Biochemist: This site, on a MarR family DNA-binding transcriptional regulator from Bacteroidota, mixes aromatic rings with acidic and basic side chains. How does a small helical binder cover the greasy parts while accommodating the charges?

The target is: MDIQQHIQEIRTFNRFYTDLIGLLDKHLLNSEYSLAEARILYEIFTAKQLSASDIIYRLSIDKGYLSRILKKFEKEDLIVRKPSEEDARVSMLSLTDAGLKVFFGLNEASEKQILALISPMSIEQLDELVKHMMAITGLLEKQSR

The starting minibinder is: SEREMARQAIREIEKARDGMRIAHRKIAERNDSSAARDALGFIERNADLLESLVRDFPDLVPPSLKAFAPELRAAAIDVRRIARSN

The predicted pose of the binder on its target:
């Protein structure tokens, strides 16, 4: 296969996948939060000690965009900030009780969306899908370093 | 491969461990049935997954995570009990 043909196939996939992600994000917006916002709540949920710098690094997210999301979360009482025990100049993030409720709700909504997407697939088709997604991730993560 | 998927799942459970402990502690201390219903699916699915990893890939699961398996199952049972209370 010619490299120009490879480029065209990758572009075709990107257009398809961008449309698919947009559809999923639209359904999650009925719950007042974007996929990006849900991802940030997940990161805060998983870390015992998590700073905004840690989130920027993990997600490669724009600093200004993250700042606006964290301000929204603070205004809604979903997160709190504390000085780091190791370095008082660094603020560590954690979820409030309200933040945990929102996180678990978004996790359930996301899972329902994925289940609806894959519901017509057999177990064999699901295994094939996940295998190819893992292969794509593995190849592209090496290149994006 | 199945082993690569298992390693990834192990990492995801390790990432979620402290969050699940915190959520369980808050639910249990407050006997909060609404919070329990919110958390139950997440905690139960992770308990199921960890048990299957310990069963099917024992060589990949770190000792600390093997020890967490019965703790997480106990948490799931406790959260389910609280979720069903009024």
């Amino acid at each position: 296969m010619d490299i120009q043909q490879h480029i065209q196939e990758i572009r075709t996939f990107n257009r398809f996948y961008t449309d698919l992600i947009g559809l999923l994000d639209k359904h999650l917006l009925n719950s007042e939060y974007s996929l990006a916002e849900a991802r940030i709540l997940y990161e805060i949920f998983t870390a015992k000690q998590l700073s905004a710098s840690d989130i920027i690094y993990r997600l490669s997210i724009d600093k200004g965009y993250l700042s606006r999301i964290l301000k929204k979360f603070e205004k809604e009482d979903l997160i709190v900030r504390k000085p780091s025990e190791e370095d008082a100049r660094v603020s560590m993030l954690s979820l409030t009780d309200a933040g945990l409720k929102v996180f678990f709700g978004l996790n359930e909504a996301s899972e329902k969306q994925i289940l609806a997407l894959i519901s017509p697939m057999s177990i064999e088709q699901l295994d094939e899908l996940v295998k190819h997604m893992m292969a794509i991730t593995g190849l592209l993560e090496k290149q994006s370093r | 491969s199945e082993r690569e998927m298992a390693r990834q799942a192990i990492r995801e459970i390790e990432k979620a461990r402290d969050g699940m402990r915190i959520a369980h502690r808050k639910i249990a201390e407050r006997n909060d049935s609404s919070a329990a219903r919110d958390a139950l699916g997440f905690i139960e699915r992770n308990a199921d997954l960890l048990e299957s990893l310990v069963r099917d890939f024992p060589d990949l699961v770190p000792p600390s995570l093997k020890a967490f398996a019965p703790e997480l199952r106990a948490a799931a049972i406790d959260v389910r009990r609280i979720a069903r209370s009024n």

Structural biologist: We can compare variants, each against the current lead, meaning the best design so far. Every structure, and every verdict on whether binding rises, falls or holds, is computed rather than measured.

Biochemist: The first round swaps the binder's F42 for asparagine. What does F42N do?

Structural biologist: F42, on helix 2, nestles among the target's F45, F103, F104 and N107. Predicted binding is greatly reduced, and the variant cannot be placed reliably. A small polar amide is probably a poor substitute for a ring among other rings.

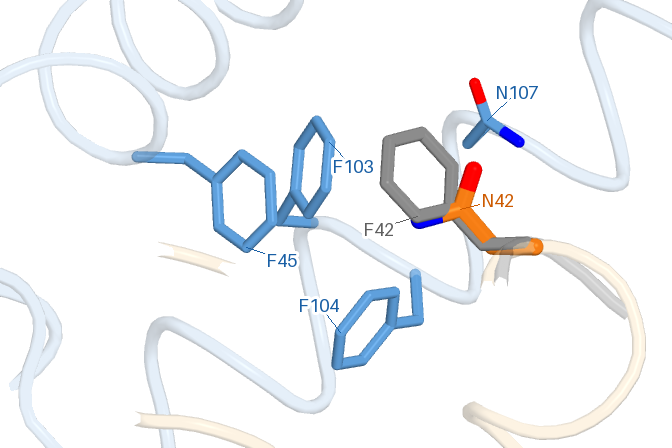
F42N laid onto the earlier pose, with the old side chain gray, the new one orange, and target residues F45, F103, F104 and N107 blue. These views use one predicted model apiece and draw its polar contacts as dashes; a bond that most other predictions lack is treated as absent in the text.

Biochemist: What about K26H with G41Y?

Structural biologist: K26, on helix 1, forms a salt bridge with target D97, while G41, on helix 2, grazes target E108. The pair reduces predicted binding. Histidine hydrogen-bonds to D97, tyrosine lies against target E111 and hydrogen-bonds to it, and binder R45 loses its bridge to E108. Two lost salt bridges may outweigh the gains.

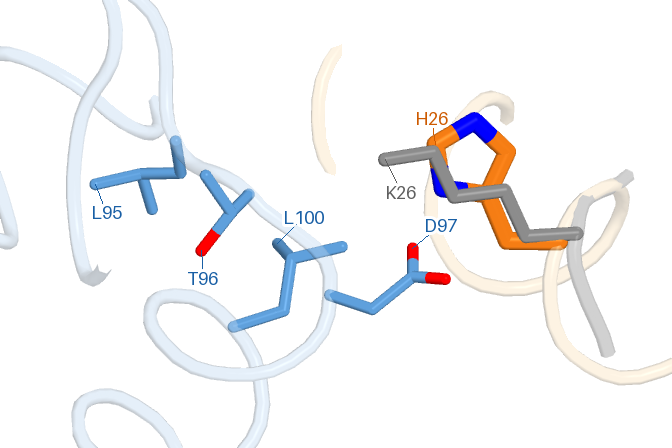
K26H beside target L95, T96, D97 and L100.

Biochemist: And A39F with F42L?

Structural biologist: A39, on helix 2, rests on target F104, part of the aromatic cluster that F42 contacts. Predicted binding is sharply reduced, with no trustworthy arrangement of the complex. Crowding at 39 or losing the ring at 42 could be responsible.

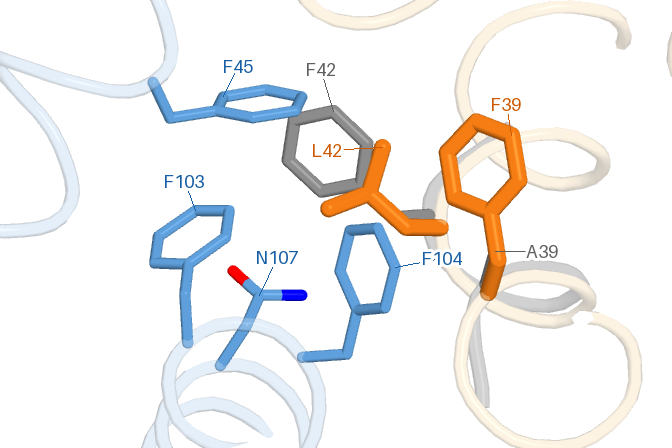
A39F and F42L with target F45, F103, F104 and N107.

Biochemist: How does D38Y fare?

Structural biologist: D38, on helix 2, pairs with the charge of target K101 and touches target F104. Predicted binding is essentially unchanged, so aspartate stays. Tyrosine leans on K101, perhaps making up for the missing salt bridge.

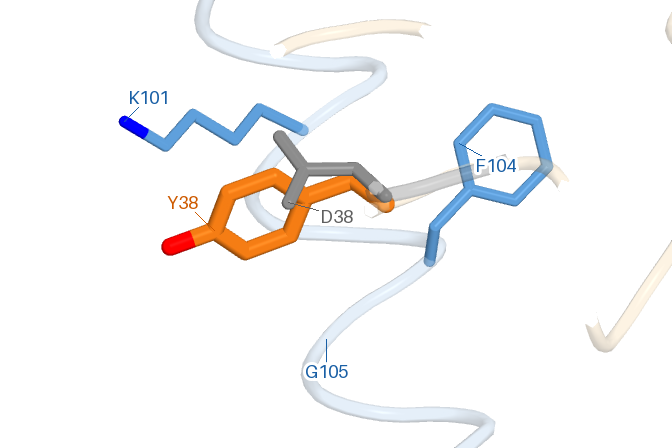
D38Y near target K101, F104 and G105.

Biochemist: What happens with M5R, on helix 1?

Structural biologist: M5 lies against target V130 and M134. The swap leaves predicted binding about the same and is not kept. Arginine retains both contacts and adds a salt bridge to target D127, which may only repay the cost of pulling those charges from water.

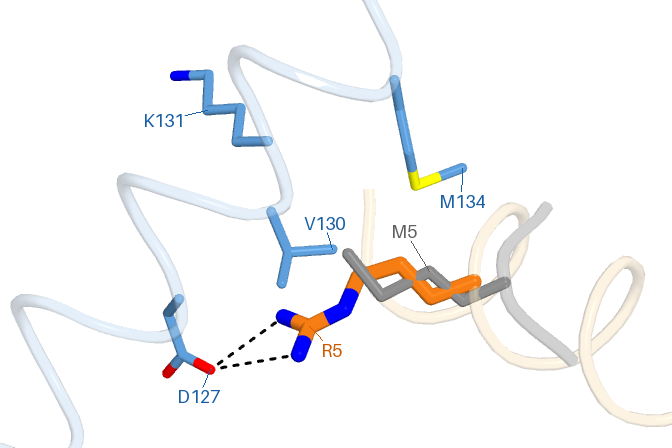
M5R with target D127, V130, K131 and M134.

Biochemist: And D38A?

Structural biologist: This again removes the aspartate that bridges to target K101 and touches F104. Predicted binding is improved, making this the current lead. Alanine sits against K101, while binder R45 stops packing against target E111. The contacts don't explain the gain, though alanine's preference for helices might.

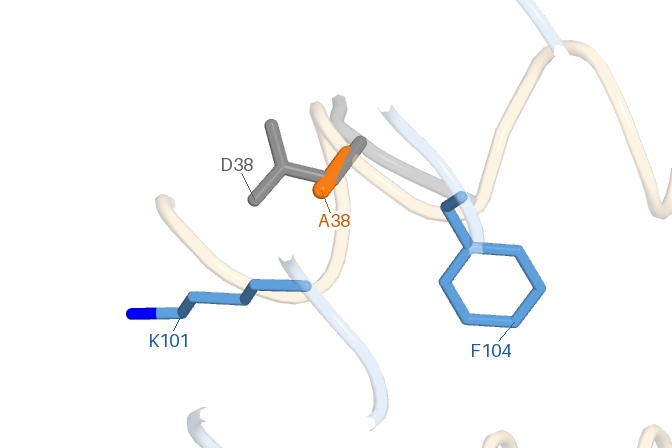
D38A beside target K101 and F104.

Biochemist: With A38 in place, what do M5L and F42W do?

Structural biologist: M5 covers target V130 and M134, and F42 occupies the aromatic cluster. Predicted binding is greatly reduced. The binder docks differently, with leucine now against target D97, K101 and F104, and tryptophan just brushing target Y42 and T46. The larger ring may not fit the original spot, but neither swap is tested alone.

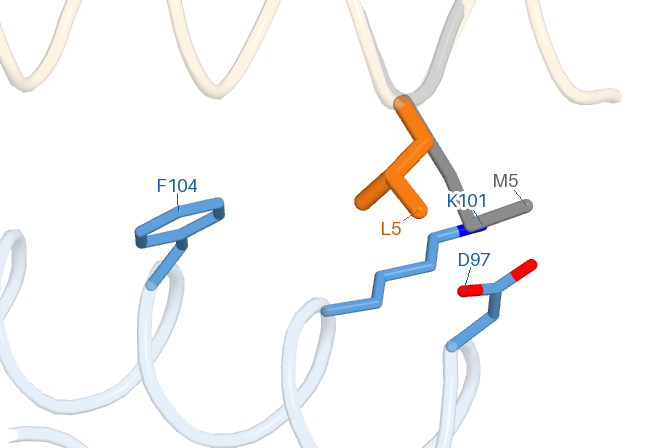
M5L with target D97, K101 and F104, the old binder laid onto the new pose.

Biochemist: What about D18A with M20R?

Structural biologist: Both are on helix 1, where D18 skims target K48 and M20 skims target F45. There is a large reduction in predicted binding, and the docking becomes uncertain. Such light contacts don't explain it, although added positive charge near K48 could be unfavorable.

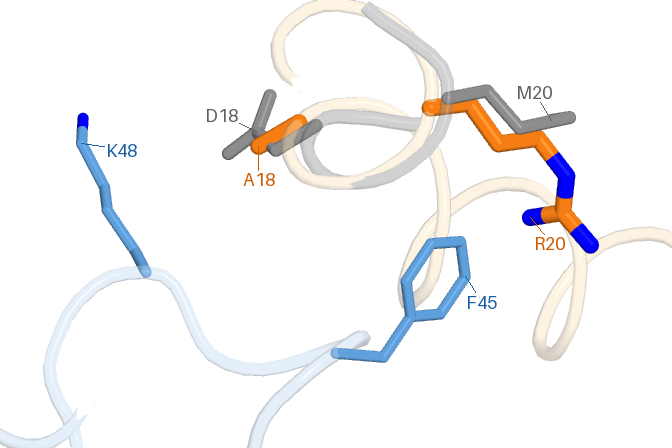
D18A and M20R laid onto the earlier pose, with target F45 and K48.

Biochemist: And E12D with A39L?

Structural biologist: E12, on helix 1, hydrogen-bonds to target Y42, and A39 meets target F104. Predicted binding is much reduced, leaving no dependable pose. Aspartate may be too short to reach, or leucine too bulky to fit.

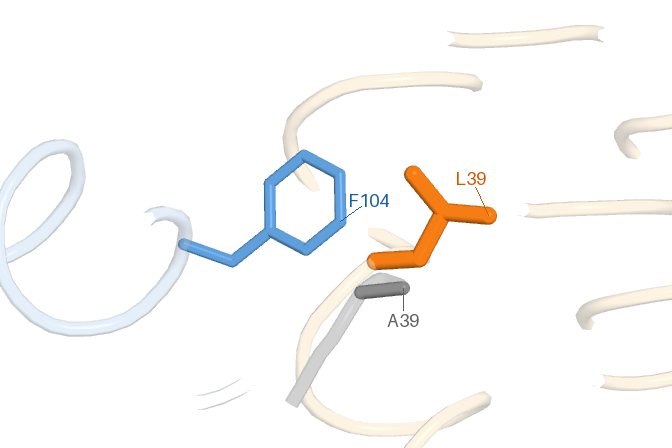
A39L beside target F104.

Biochemist: How does the round with F42T go?

Structural biologist: It takes away the ring that contacts target F45, F103, F104 and N107. Predicted binding is severely reduced, and no convincing complex emerges. Like asparagine, threonine is probably too small and polar to cover that surface.

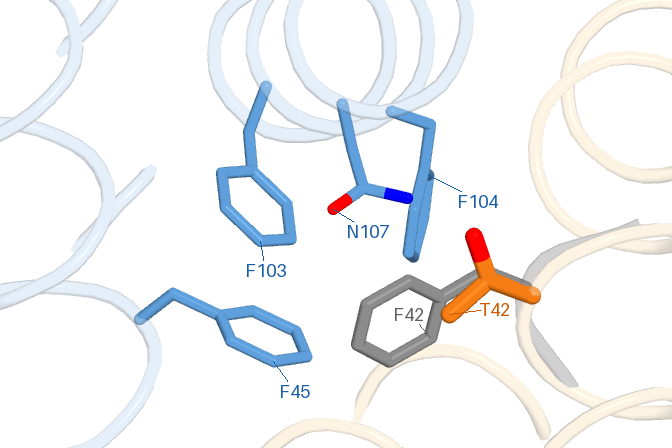
F42T laid onto the earlier pose, with target F45, F103, F104 and N107.

Biochemist: What does K15G do?

Structural biologist: K15, on helix 1, lies across target T46. Glycine reduces predicted binding. It hardly reaches T46, and binder E12 loses its hydrogen bond to target Y42, although binder R45 regains its packing against target E111. Lost contact and a more flexible helix may both contribute.

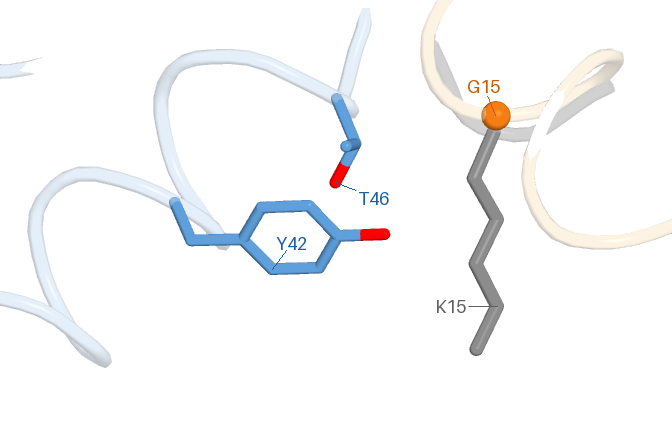
K15G with target Y42 and T46.

Biochemist: And K26R with R30K?

Structural biologist: In the current lead, both helix 1 residues form salt bridges with target D97, and K26 also hydrogen-bonds to the backbone of target L95. Predicted binding is improved, and both swaps carry forward. Those interactions all persist, and R26 additionally presses against target L100. That extra packing may help, but the credit belongs to the pair.

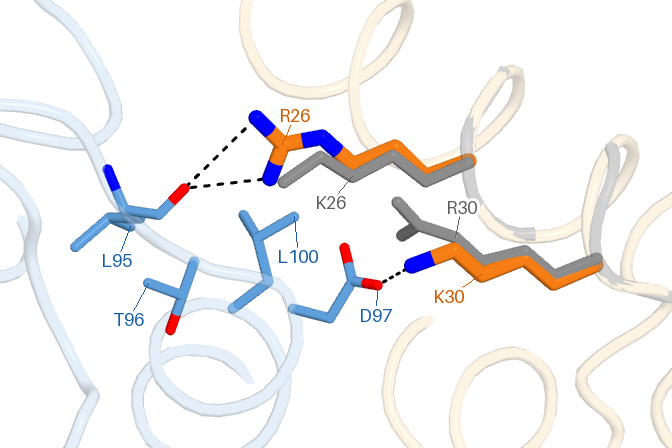
K26R and R30K with target L95, T96, D97 and L100.

Biochemist: What about R26P with F42T?

Structural biologist: R26 engages target L95, D97 and L100, while F42 sits among the target's phenylalanines. Together the swaps greatly reduce predicted binding, and the binder's placement is unresolved. F42T is already very costly alone, and proline may also distort helix 1.

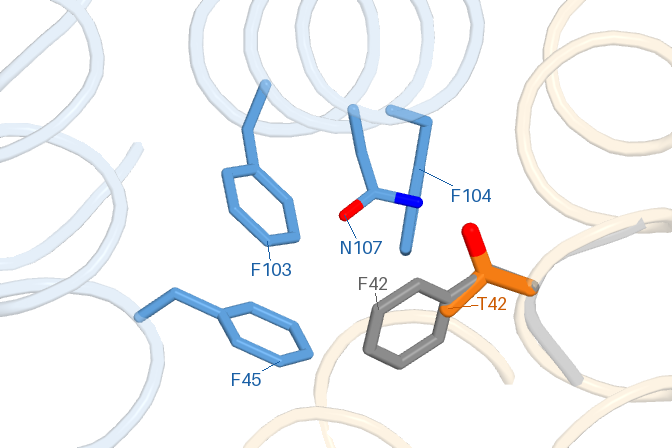
F42T superimposed on the earlier pose, beside target F45, F103, F104 and N107.

Biochemist: How does Q8L compare?

Structural biologist: Q8, on helix 1, makes only glancing contact with target M134. Predicted binding holds roughly steady, so glutamine remains. Leucine settles against M134, but that contact apparently adds little.

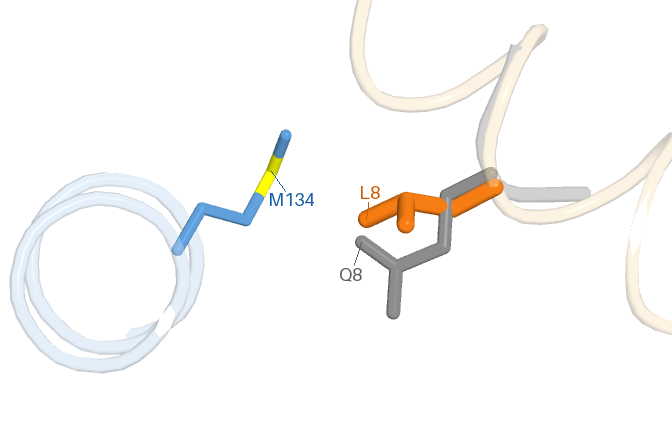
Q8L beside target M134.

Biochemist: And G19A?

Structural biologist: G19, on helix 1, just reaches target F45. With alanine, predicted binding is reduced. The new methyl meets F45, and binder D32 gains a salt bridge to target K101, so the contacts don't account for the loss. Possibly glycine lets the helix approach more closely.

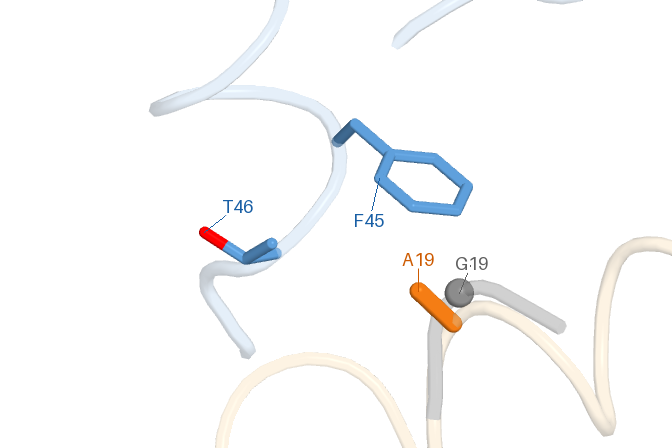
G19A with target F45 and T46.

Biochemist: What comes of R26L with F42Y?

Structural biologist: R26 ties into target L95, D97 and L100, and F42 into the aromatic cluster. Predicted binding is heavily reduced, without a credible docked structure. Leucine cannot make arginine's polar interactions, and tyrosine may push a hydroxyl into greasy surroundings, so either could be to blame.

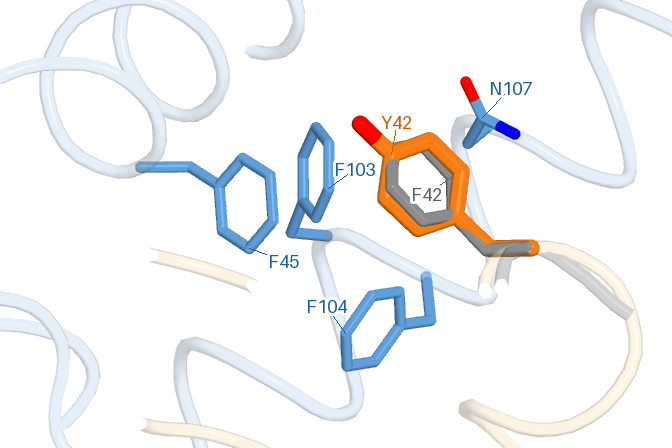
F42Y laid onto the earlier pose, with target F45, F103, F104 and N107.

Biochemist: And Q8M with A39Y?

Structural biologist: Q8 brushes target M134, and A39 rests against target F104. Predicted binding is again greatly reduced, and the pose is too uncertain to read contacts from. Since position 8 tolerates leucine, crowding by tyrosine at 39 seems the likelier cause.

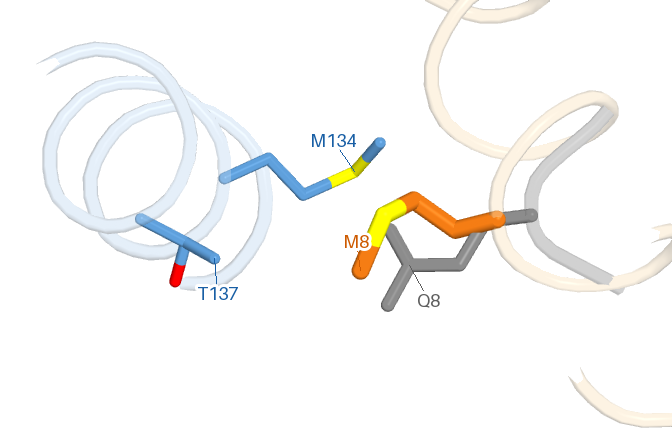
Q8M near target M134 and T137.

Biochemist: What does A35L do?

Structural biologist: A35, on helix 2, contacts target K101. The swap improves predicted binding and joins the current lead. Leucine spans target D97, L100, K101 and F104, probably covering nonpolar surface beyond alanine's reach.

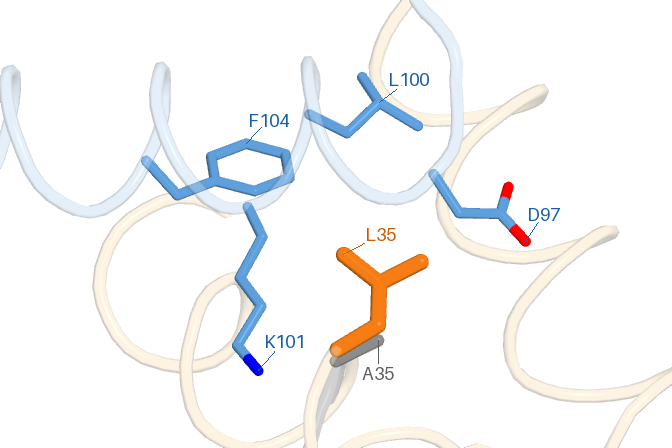
A35L with target D97, L100, K101 and F104.

Biochemist: Which design is best overall?

Structural biologist: The one combining K26R, R30K, A35L and D38A, whose predicted binding is greatly improved over the start and whose interface is modelled with confidence.

Its sequence is: SEREMARQAIREIEKARDGMRIAHRRIAEKNDSSLARAALGFIERNADLLESLVRDFPDLVPPSLKAFAPELRAAAIDVRRIARSN

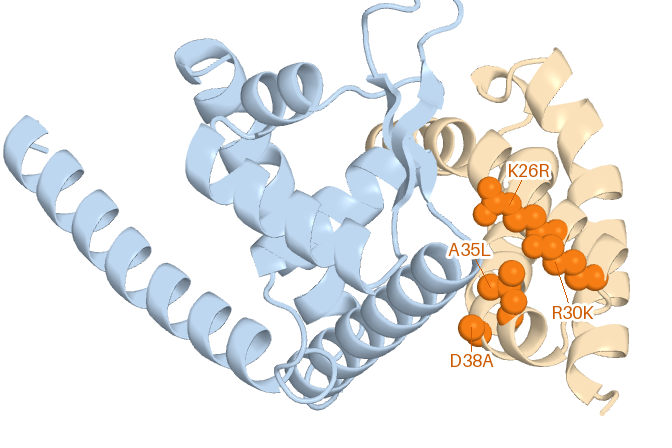
The whole final complex, with the target pale blue, the binder pale orange, and side chains that differ from the start as orange spheres.

Biochemist: So what does this target want from a binder?

Structural biologist: The predictions favor phenylalanine at binder position 42, set against target F45, F103, F104 and N107. Around it they favor leucine at 35, alanine at 38 against target K101, and keeping the small A39 against F104. The binder's basic R26 and K30 converge on target D97, and its R45 pairs with target E108 and E111.

Along helix 1, the preferred design keeps E12 hydrogen-bonded to target Y42, K15 on target T46 and glycine at 19. Binder positions 5 and 8, near target M134, look more permissive.

The predictions argue against small polar residues at 42, glycine at 15 and even a methyl at 19. Other replacements at 42, bulky residues at 39, and D18A with M20R also look risky, though that evidence comes only from paired swaps. An added contact or salt bridge does not by itself mean better predicted binding.